Q: What surface of the target, a SnoaL-like domain protein from Bacillota, does this nanobody cover?

A: A largely hydrophobic pocket between helices and strands, which CDR3 enters, and loops at its rim, which CDR2 meets. All structures and outcomes here are computed predictions, not measurements.

Q: The target is: MTHTDIAKALVGTFVSGDVAVAEASALPSYKQHNLNFGDCRDAFVAAVKGLQEAPVKTTLKTVRSFEDGEYVVLHSIVNFAGSGDQVALDVFRFEDDKIAEHWDNVANVVAPNPSGHT

The starting nanobody, numbered sequentially, is: QVQLQESGGGLVQAGGSLRLSCAASGRTFSELIMGWYRQAPGKERELVATINNIGDTAYADSVRGRFTIARDNAKNTVYLQMNSLNPEDTAVYYCNALDVGGGPLNIKRYWGQGTQVTVSS

Predicted structure:
């Protein structure tokens, strides 16, 4: 699997609910720059479970991806449990074919969108 | 961070009703998927009902038709109306928020401290 394939598999757990794939894709020391580092994997597993219990299924589409050295960037449109579309940019850094660090930025898709793009 | 405060628990006779409330603060309420869970003594915490930001709901089979989850976005509050209560509904009831506003790897799950519901026979 490429680093891009691994990153896509990780974000895909929010659709599938398969936390074993997520746990296999990241180092135990994985750093999440938007969360407290020590709780990242447990918080992720709890989030996946919460989404599986929600009324409406989560959808995710990877629009495009980029890979350069140890880094992958995903551009996705995601709708968590019917909550509304979000445009997400996720950056992953790999060590030993596992995700070691993650950064993101997110914007809600509001209709009508002034630019007309998503 | 999301703060959740439950209220409305208490002692009620079998066949009676209670309404639980959970006030949320600290994040935009419209980005929260809300839920009620319960834990009876010696059992695992279980789902009771969930509601997303636009009003879609889901219920555990054991409460379907008796319990109703609702949200009031103007008051940042979720409710659980519990009708036709029986002793098996006795548990600590927990409010839950799933904050989906932060994107794929920033989803967070928050819990209230719980409110006791006791149904006497």
């Amino acid at each position: 699997m490429t680093h891009t394939d691994i990153a896509k598999a990780l974000v895909g757990t929010f659709v599938s609910g398969d936390v074993a794939v997520a746990e296999a894709s990241a180092l135990p020391s994985y750093k999440q720059h938007n969360l407290n580092f020590g709780d990242c994997r447990d918080a992720f597993v709890a989030a996946v479970k919460g989404l599986q219990e929600a009324p409406v299924k989560t959808t995710l589409k990877t629009v495009r991806s980029f890979e350069d050295g140890e880094y992958v960037v995903l551009h996705s449109i995601v709708n968590f449990a019917g909550s509304g579309d979000q445009v997400a940019l996720d950056v992953f850094r790999f060590e030993d074919d596992k995700i070691a660090e993650h950064w993101d930025n997110v914007a809600n898709v509001v209709a009508p969108n002034p630019s007309g793009h998503t | 961070q999301v703060q959740l405060q439950e209220s409305g628990g208490g002692l009620v006779q079998a066949g009676g009703s209670l309404r639980l409330s959970c006030a949320a603060s600290g994040r935009t309420f419209s980005e929260l998927i809300m839920g009620w869970y319960r834990q009876a003594p010696g059992k695992e915490r279980e789902l009771v009902a969930t509601i997303n930001n636009i009003g879609d709901t889901a219920y555990a089979d054991s409460v379907r038709g008796r319990f109703t989850i609702a949200r009031d976005n103007a008051k940042n509050t979720v409710y659980l109306q519990m009708n036709s209560l029986n002793p098996e509904d006795t548990a600590v009831y927990y409010c839950n928020a799933l904050d989906v506003g932060g994107g794929p790897l920033n989803i967070k799950r928050y819990w209230g401290q719980g409110t006791q519901v006791t149904v006497s026979s």

Binder L105, in CDR3, lies against target L10, F14, F44, F92 and H102. Would the L105F variant be predicted to bind less well?

A: No, better, and it becomes the parent sequence. F105 adds target V11 and D90, though it loses F44 and a backbone hydrogen bond to Q32. The larger ring probably fills this aromatic pocket more fully.

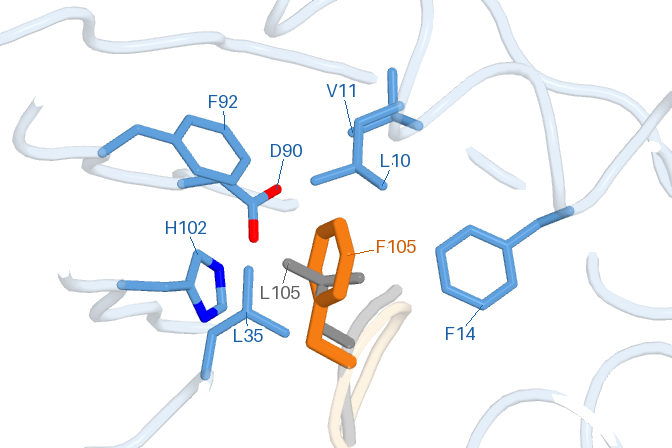
L105F near target L10, V11, F14 and F92, with the old side chain gray, the new orange and the target blue. Here and below, any dashes link polar atoms that lie close in one sampled model; a bond that most other predictions lack is treated as absent in the text.

Q: Binder D56, in CDR2, touches target V56, while G103, in CDR3, grazes F80, Q86 and V106. Describe the change in predicted affinity from D56N with G103Y.

A: It falls. N56 keeps its contact and Y103 reaches target D104, N105 and V106, but binder V100 loses its backbone hydrogen bond to Q86. The loop may need glycine's flexibility, though neither substitution is isolated.

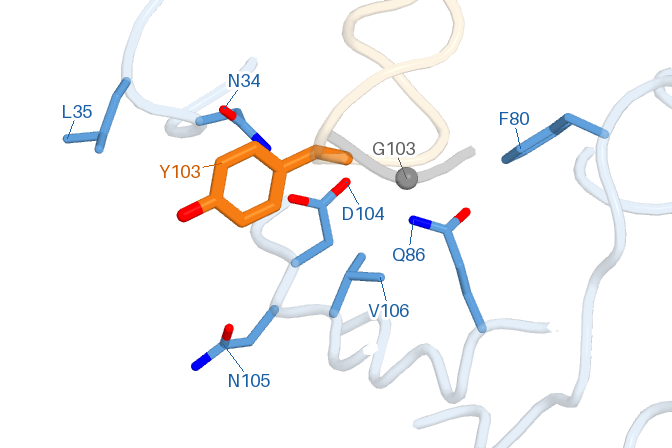
G103Y near target D104, N105 and V106.

Q: Binder P104 rests on target F14, F80 and A88. Relative to the parent sequence, is G103R with P104Y a tighter or looser binder in the model?

A: Looser. Y104 adds target V11, D90, D104 and V106, but R103 makes little contact and the Q86 bond again disappears. Replacing the glycine or burying a hydroxyl could be responsible.

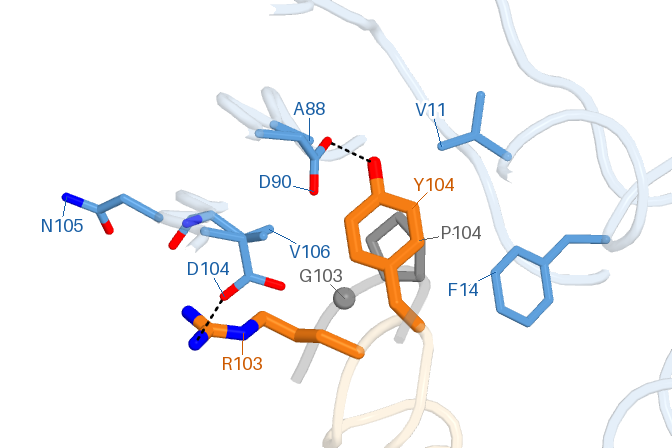
P104Y and G103R near target F14, A88, D90 and D104.

Q: Binder N52 touches target P55 and hydrogen-bonds to A81's backbone. V100 lies on target F80, I107 on F14, A47, L51 and F80, and F105 in the pocket. Evaluate N52K, V100A, F105W and I107L together: predicted better, worse or equivalent?

A: Far worse, and the model cannot place the nanobody reliably. With four contacting residues altered, no single cause can be identified.

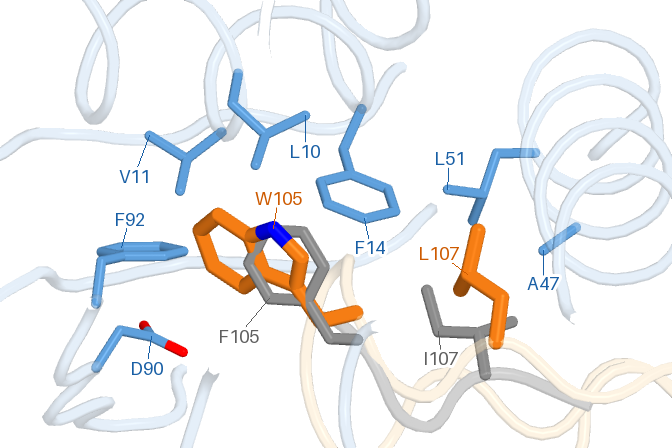
F105W and I107L laid onto the parent's pose, near target F14, L51 and F92.

Q: Binder L98, in CDR3, sits against target helix residues G50 and L51. Is predicted binding gained or reduced with L98Y plus G103R?

A: Greatly reduced, with no dependable pose. Tyrosine may crowd the helix, but G103R could contribute too.

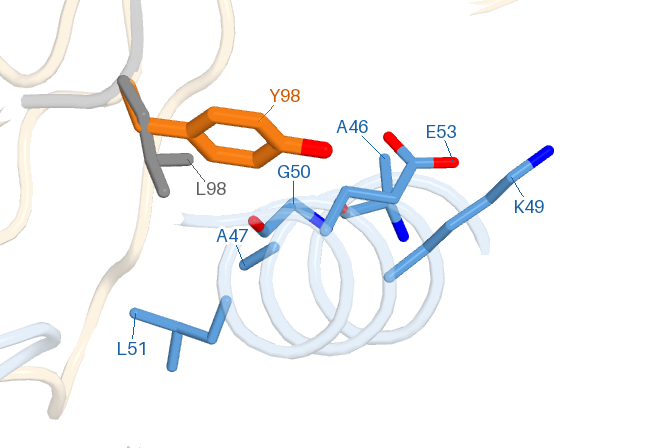
L98Y laid onto the parent's pose, near target G50 and L51.

Q: Binder F105 contacts target L10, V11, F14, D90, F92 and H102. Would F105K be expected to bind less well?

A: Yes, less well. K105 leaves those residues for target N36 and D104. Its charge presumably suits the hydrophobic pocket poorly.

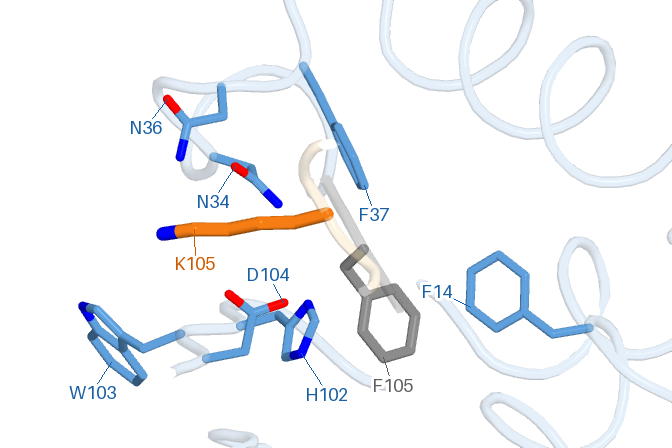
F105K near target N36, H102 and D104.

Q: Take binder G103, lightly touching the target, and P104, on target F14, F80 and A88. How does predicted affinity respond to G103W with P104Y?

A: It falls. W103 meets target D104 and Y104 reaches as far as L60 and V78, yet the Q86 bond goes, as does binder I107's contact with L51. Bulk at 103 may distort the loop, although the tyrosine remains a suspect.

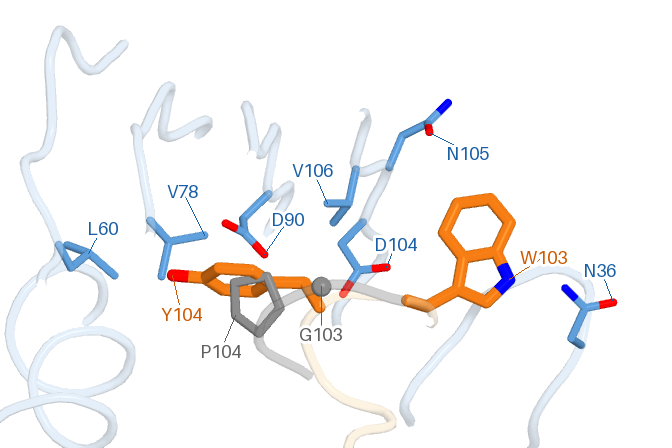
P104Y and G103W near target L60, V78 and D104.

Q: Is F105I, replacing the binder's ring beside target L10, V11 and F14, predicted to be tighter or looser?

A: Looser. I105 keeps target F14, F92 and H102 and adds Y30, Q32 and F44, but loses L10, V11 and D90. Shape apparently matters as well as hydrophobicity.

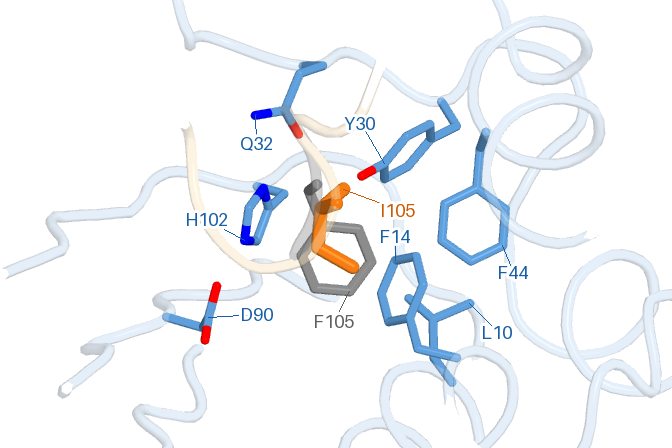
F105I near target F14, Y30, F44 and H102.

Q: Binder I54, in CDR2, grazes target G82, and P104 lies on F14, F80 and A88. Evaluate I54R with P104F.

A: A better binder by prediction, and the new parent sequence. R54 hydrogen-bonds to target S83's backbone, while F104 adds V11, L60, S76, V78 and D90. The ring plausibly fills space that proline leaves empty, but either substitution could supply the gain.

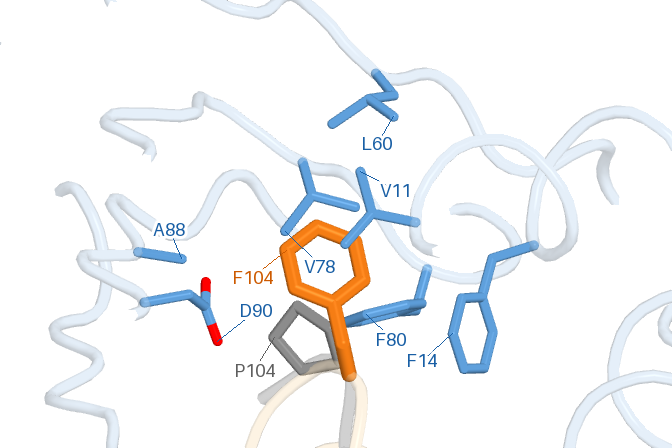
P104F near target V11, F14, L60 and V78.

Q: Binder K108, in CDR3, now has no stable partner. Is modelled binding gained or reduced with K108R?

A: Neither; it is about unchanged, so the parent sequence stays. R108 only brushes target A43, probably too lightly to matter.

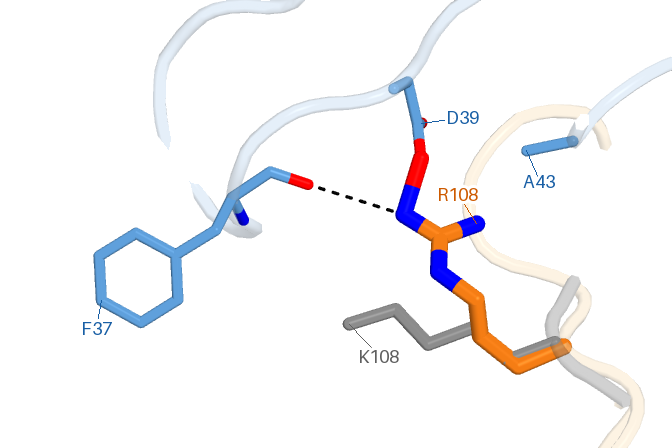
K108R near target F37, D39 and A43.

Q: Binder N52 engages target P55 and the A81 backbone, and K108 remains unpartnered. Would N52F with K108R be predicted to bind less well?

A: Yes, far less well. F52 shifts to target V56 and G82, and three hydrogen bonds vanish: its own, binder Y37's to E53 and binder N53's to S83. R108 meets target F37, A43 and A46, evidently without compensating.

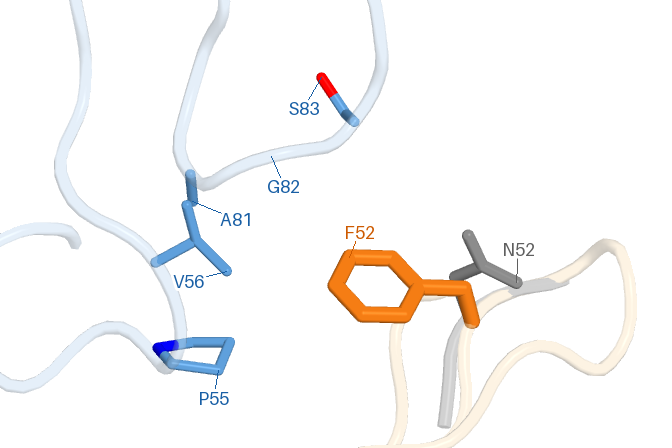
N52F near target P55, V56 and A81, with the old binder laid onto the new pose.

Q: What happens to predicted affinity with N52F alone, at that same contact with target P55 and A81?

A: It falls steeply, so this substitution suffices for a large loss. F52 touches target P55, V56 and A81 but cannot donate asparagine's side-chain hydrogen bond. Its bulk probably also disturbs the rim, where binder R54 loses its bond to S83.

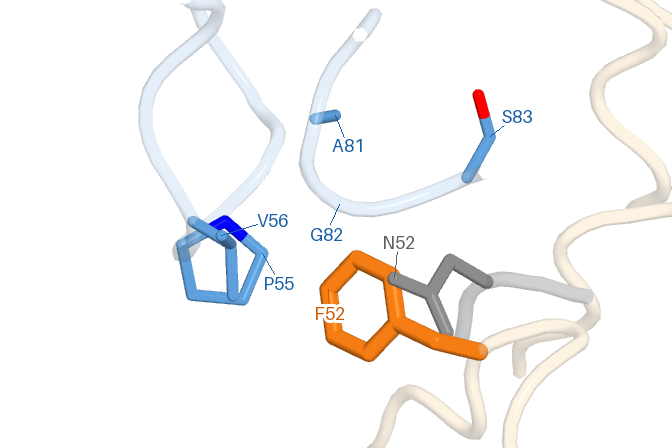
N52F near target P55, V56 and A81.

Q: Binder D56 touches target V56. Is D56E tighter or looser in the model?

A: Neither; it roughly matches the parent sequence and is not kept. E56 preserves the charge and the contact. Binder R54's bond to target S83 disappears, suggesting that bond contributes little.

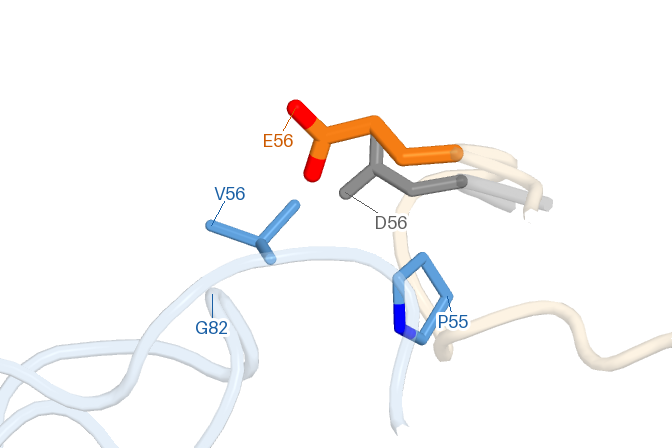
D56E near target P55, V56 and G82.

Q: In the binder's CDR1, E31 grazes target N108, and I33 grazes A54, P55, F80 and A81. T57, in CDR2, brushes P55, and K108 is free. Evaluate E31D, I33V, T57V and K108R together.

A: A better predicted binder, and all four carry forward. R108 touches target A43 and hydrogen-bonds to N36's backbone, while binder G101 gains a backbone bond to Q86. D31 has no stable partner, and both valines touch only lightly. Since K108R alone is neutral, the combination may help seat the loops, but the contacts do not settle this.

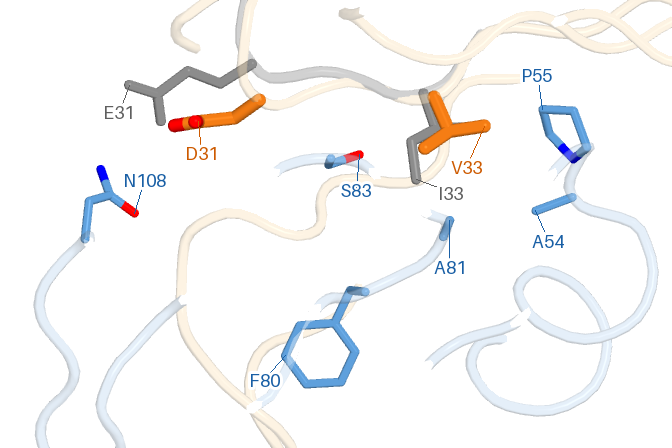
I33V and E31D near target P55, A81 and N108.

Q: Binder R27, in CDR1, grazes target N36. G101 bonds to target Q86, F105 fills the pocket, and R108 holds N36 and A43. Is predicted binding gained or reduced with R27Q, G101Y, F105R and R108S?

A: Greatly reduced. Q27 and S108 have no stable partners, and Y101 loses the Q86 bond. R105 leaves the pocket for a salt bridge with target D104, while binder F104 shifts toward the vacancy. This echoes F105K, though all four substitutions may contribute.

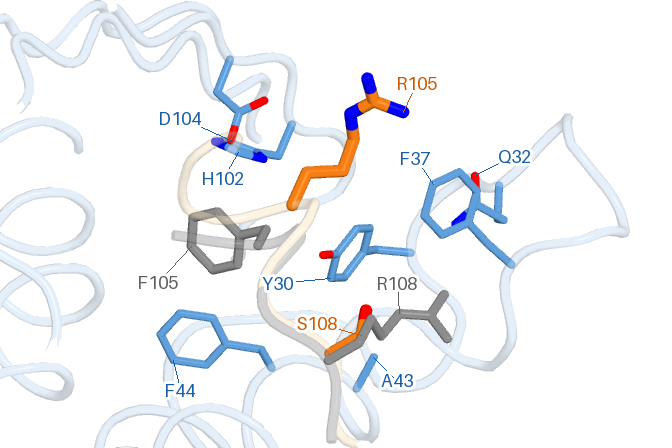
F105R and R108S near target A43, F44 and D104.

Q: Binder L98 still lies on target G50 and L51. Would L98G be expected to bind less well?

A: Yes, far less well, and no reliable pose emerges. Glycine removes the side chain covering that helix patch and may also loosen the base of CDR3.

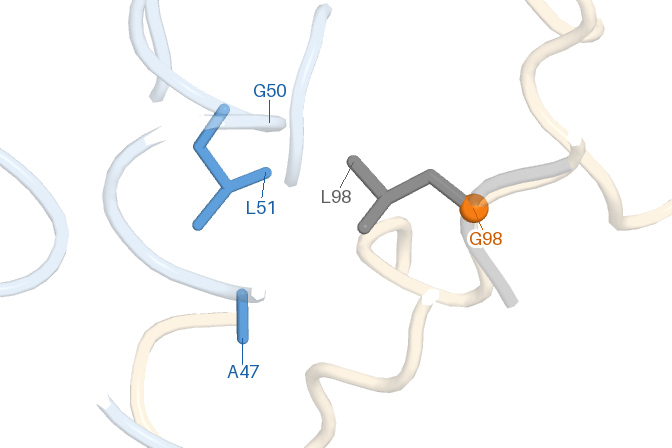
L98G laid onto the parent's pose, near target A47, G50 and L51.

Q: Binder D56 now touches target P55 and V56, with L98 on G50 and L51. Describe the change in predicted affinity from D56S with L98Y.

A: It falls. S56 only skims its partners. Y98 keeps both contacts, but binder F105 loses target F14 and Q32, and binder N106 its hydrogen bond to N34. Tyrosine may displace CDR3, although serine could share the cost.

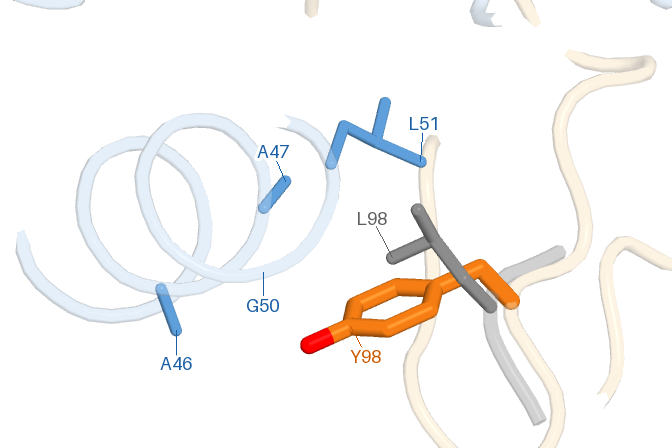
L98Y near target A47, G50 and L51.

Q: Which design is best overall?

A: The one carrying E31D, I33V, I54R, T57V, P104F, L105F and K108R. It is predicted to bind far better than the start, with a confidently modelled interface.

Its sequence is: QVQLQESGGGLVQAGGSLRLSCAASGRTFSDLVMGWYRQAPGKERELVATINNRGDVAYADSVRGRFTIARDNAKNTVYLQMNSLNPEDTAVYYCNALDVGGGFFNIRRYWGQGTQVTVSS

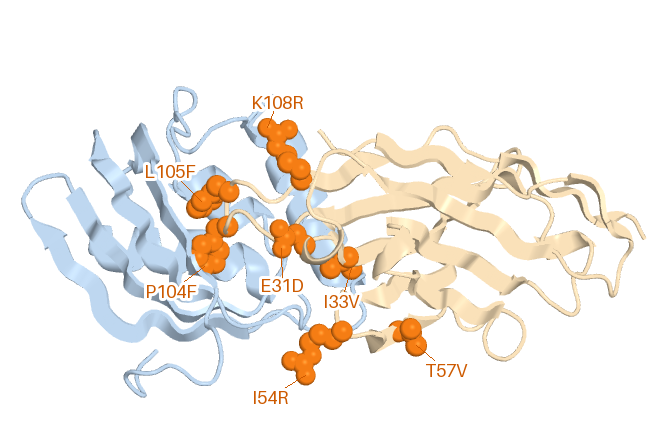
The final complex, with the target pale blue, the binder pale orange and altered side chains as orange spheres.

Q: What does this target want from a binder?

A: The predictions favor two phenylalanines in the pocket: binder F105 against target L10, V11, F14 and F92, and F104 toward L60, V78 and F80, although F104 appears only alongside R54. Aliphatic L98, V100 and I107 flank them, covering target G50, L51, F80 and A47.

At the rim, they favor a small hydrogen-bond donor at binder 52 for target A81's backbone. The best design also keeps binder Y37 and R109 paired with target E53, and position 56 tolerates either acidic residue.

They disfavor positive charge or isoleucine at binder 105, phenylalanine at 52 and glycine at 98. Tyrosine at 98 or 104 and bulky replacements for G103 also warrant caution, though these appear only in combinations.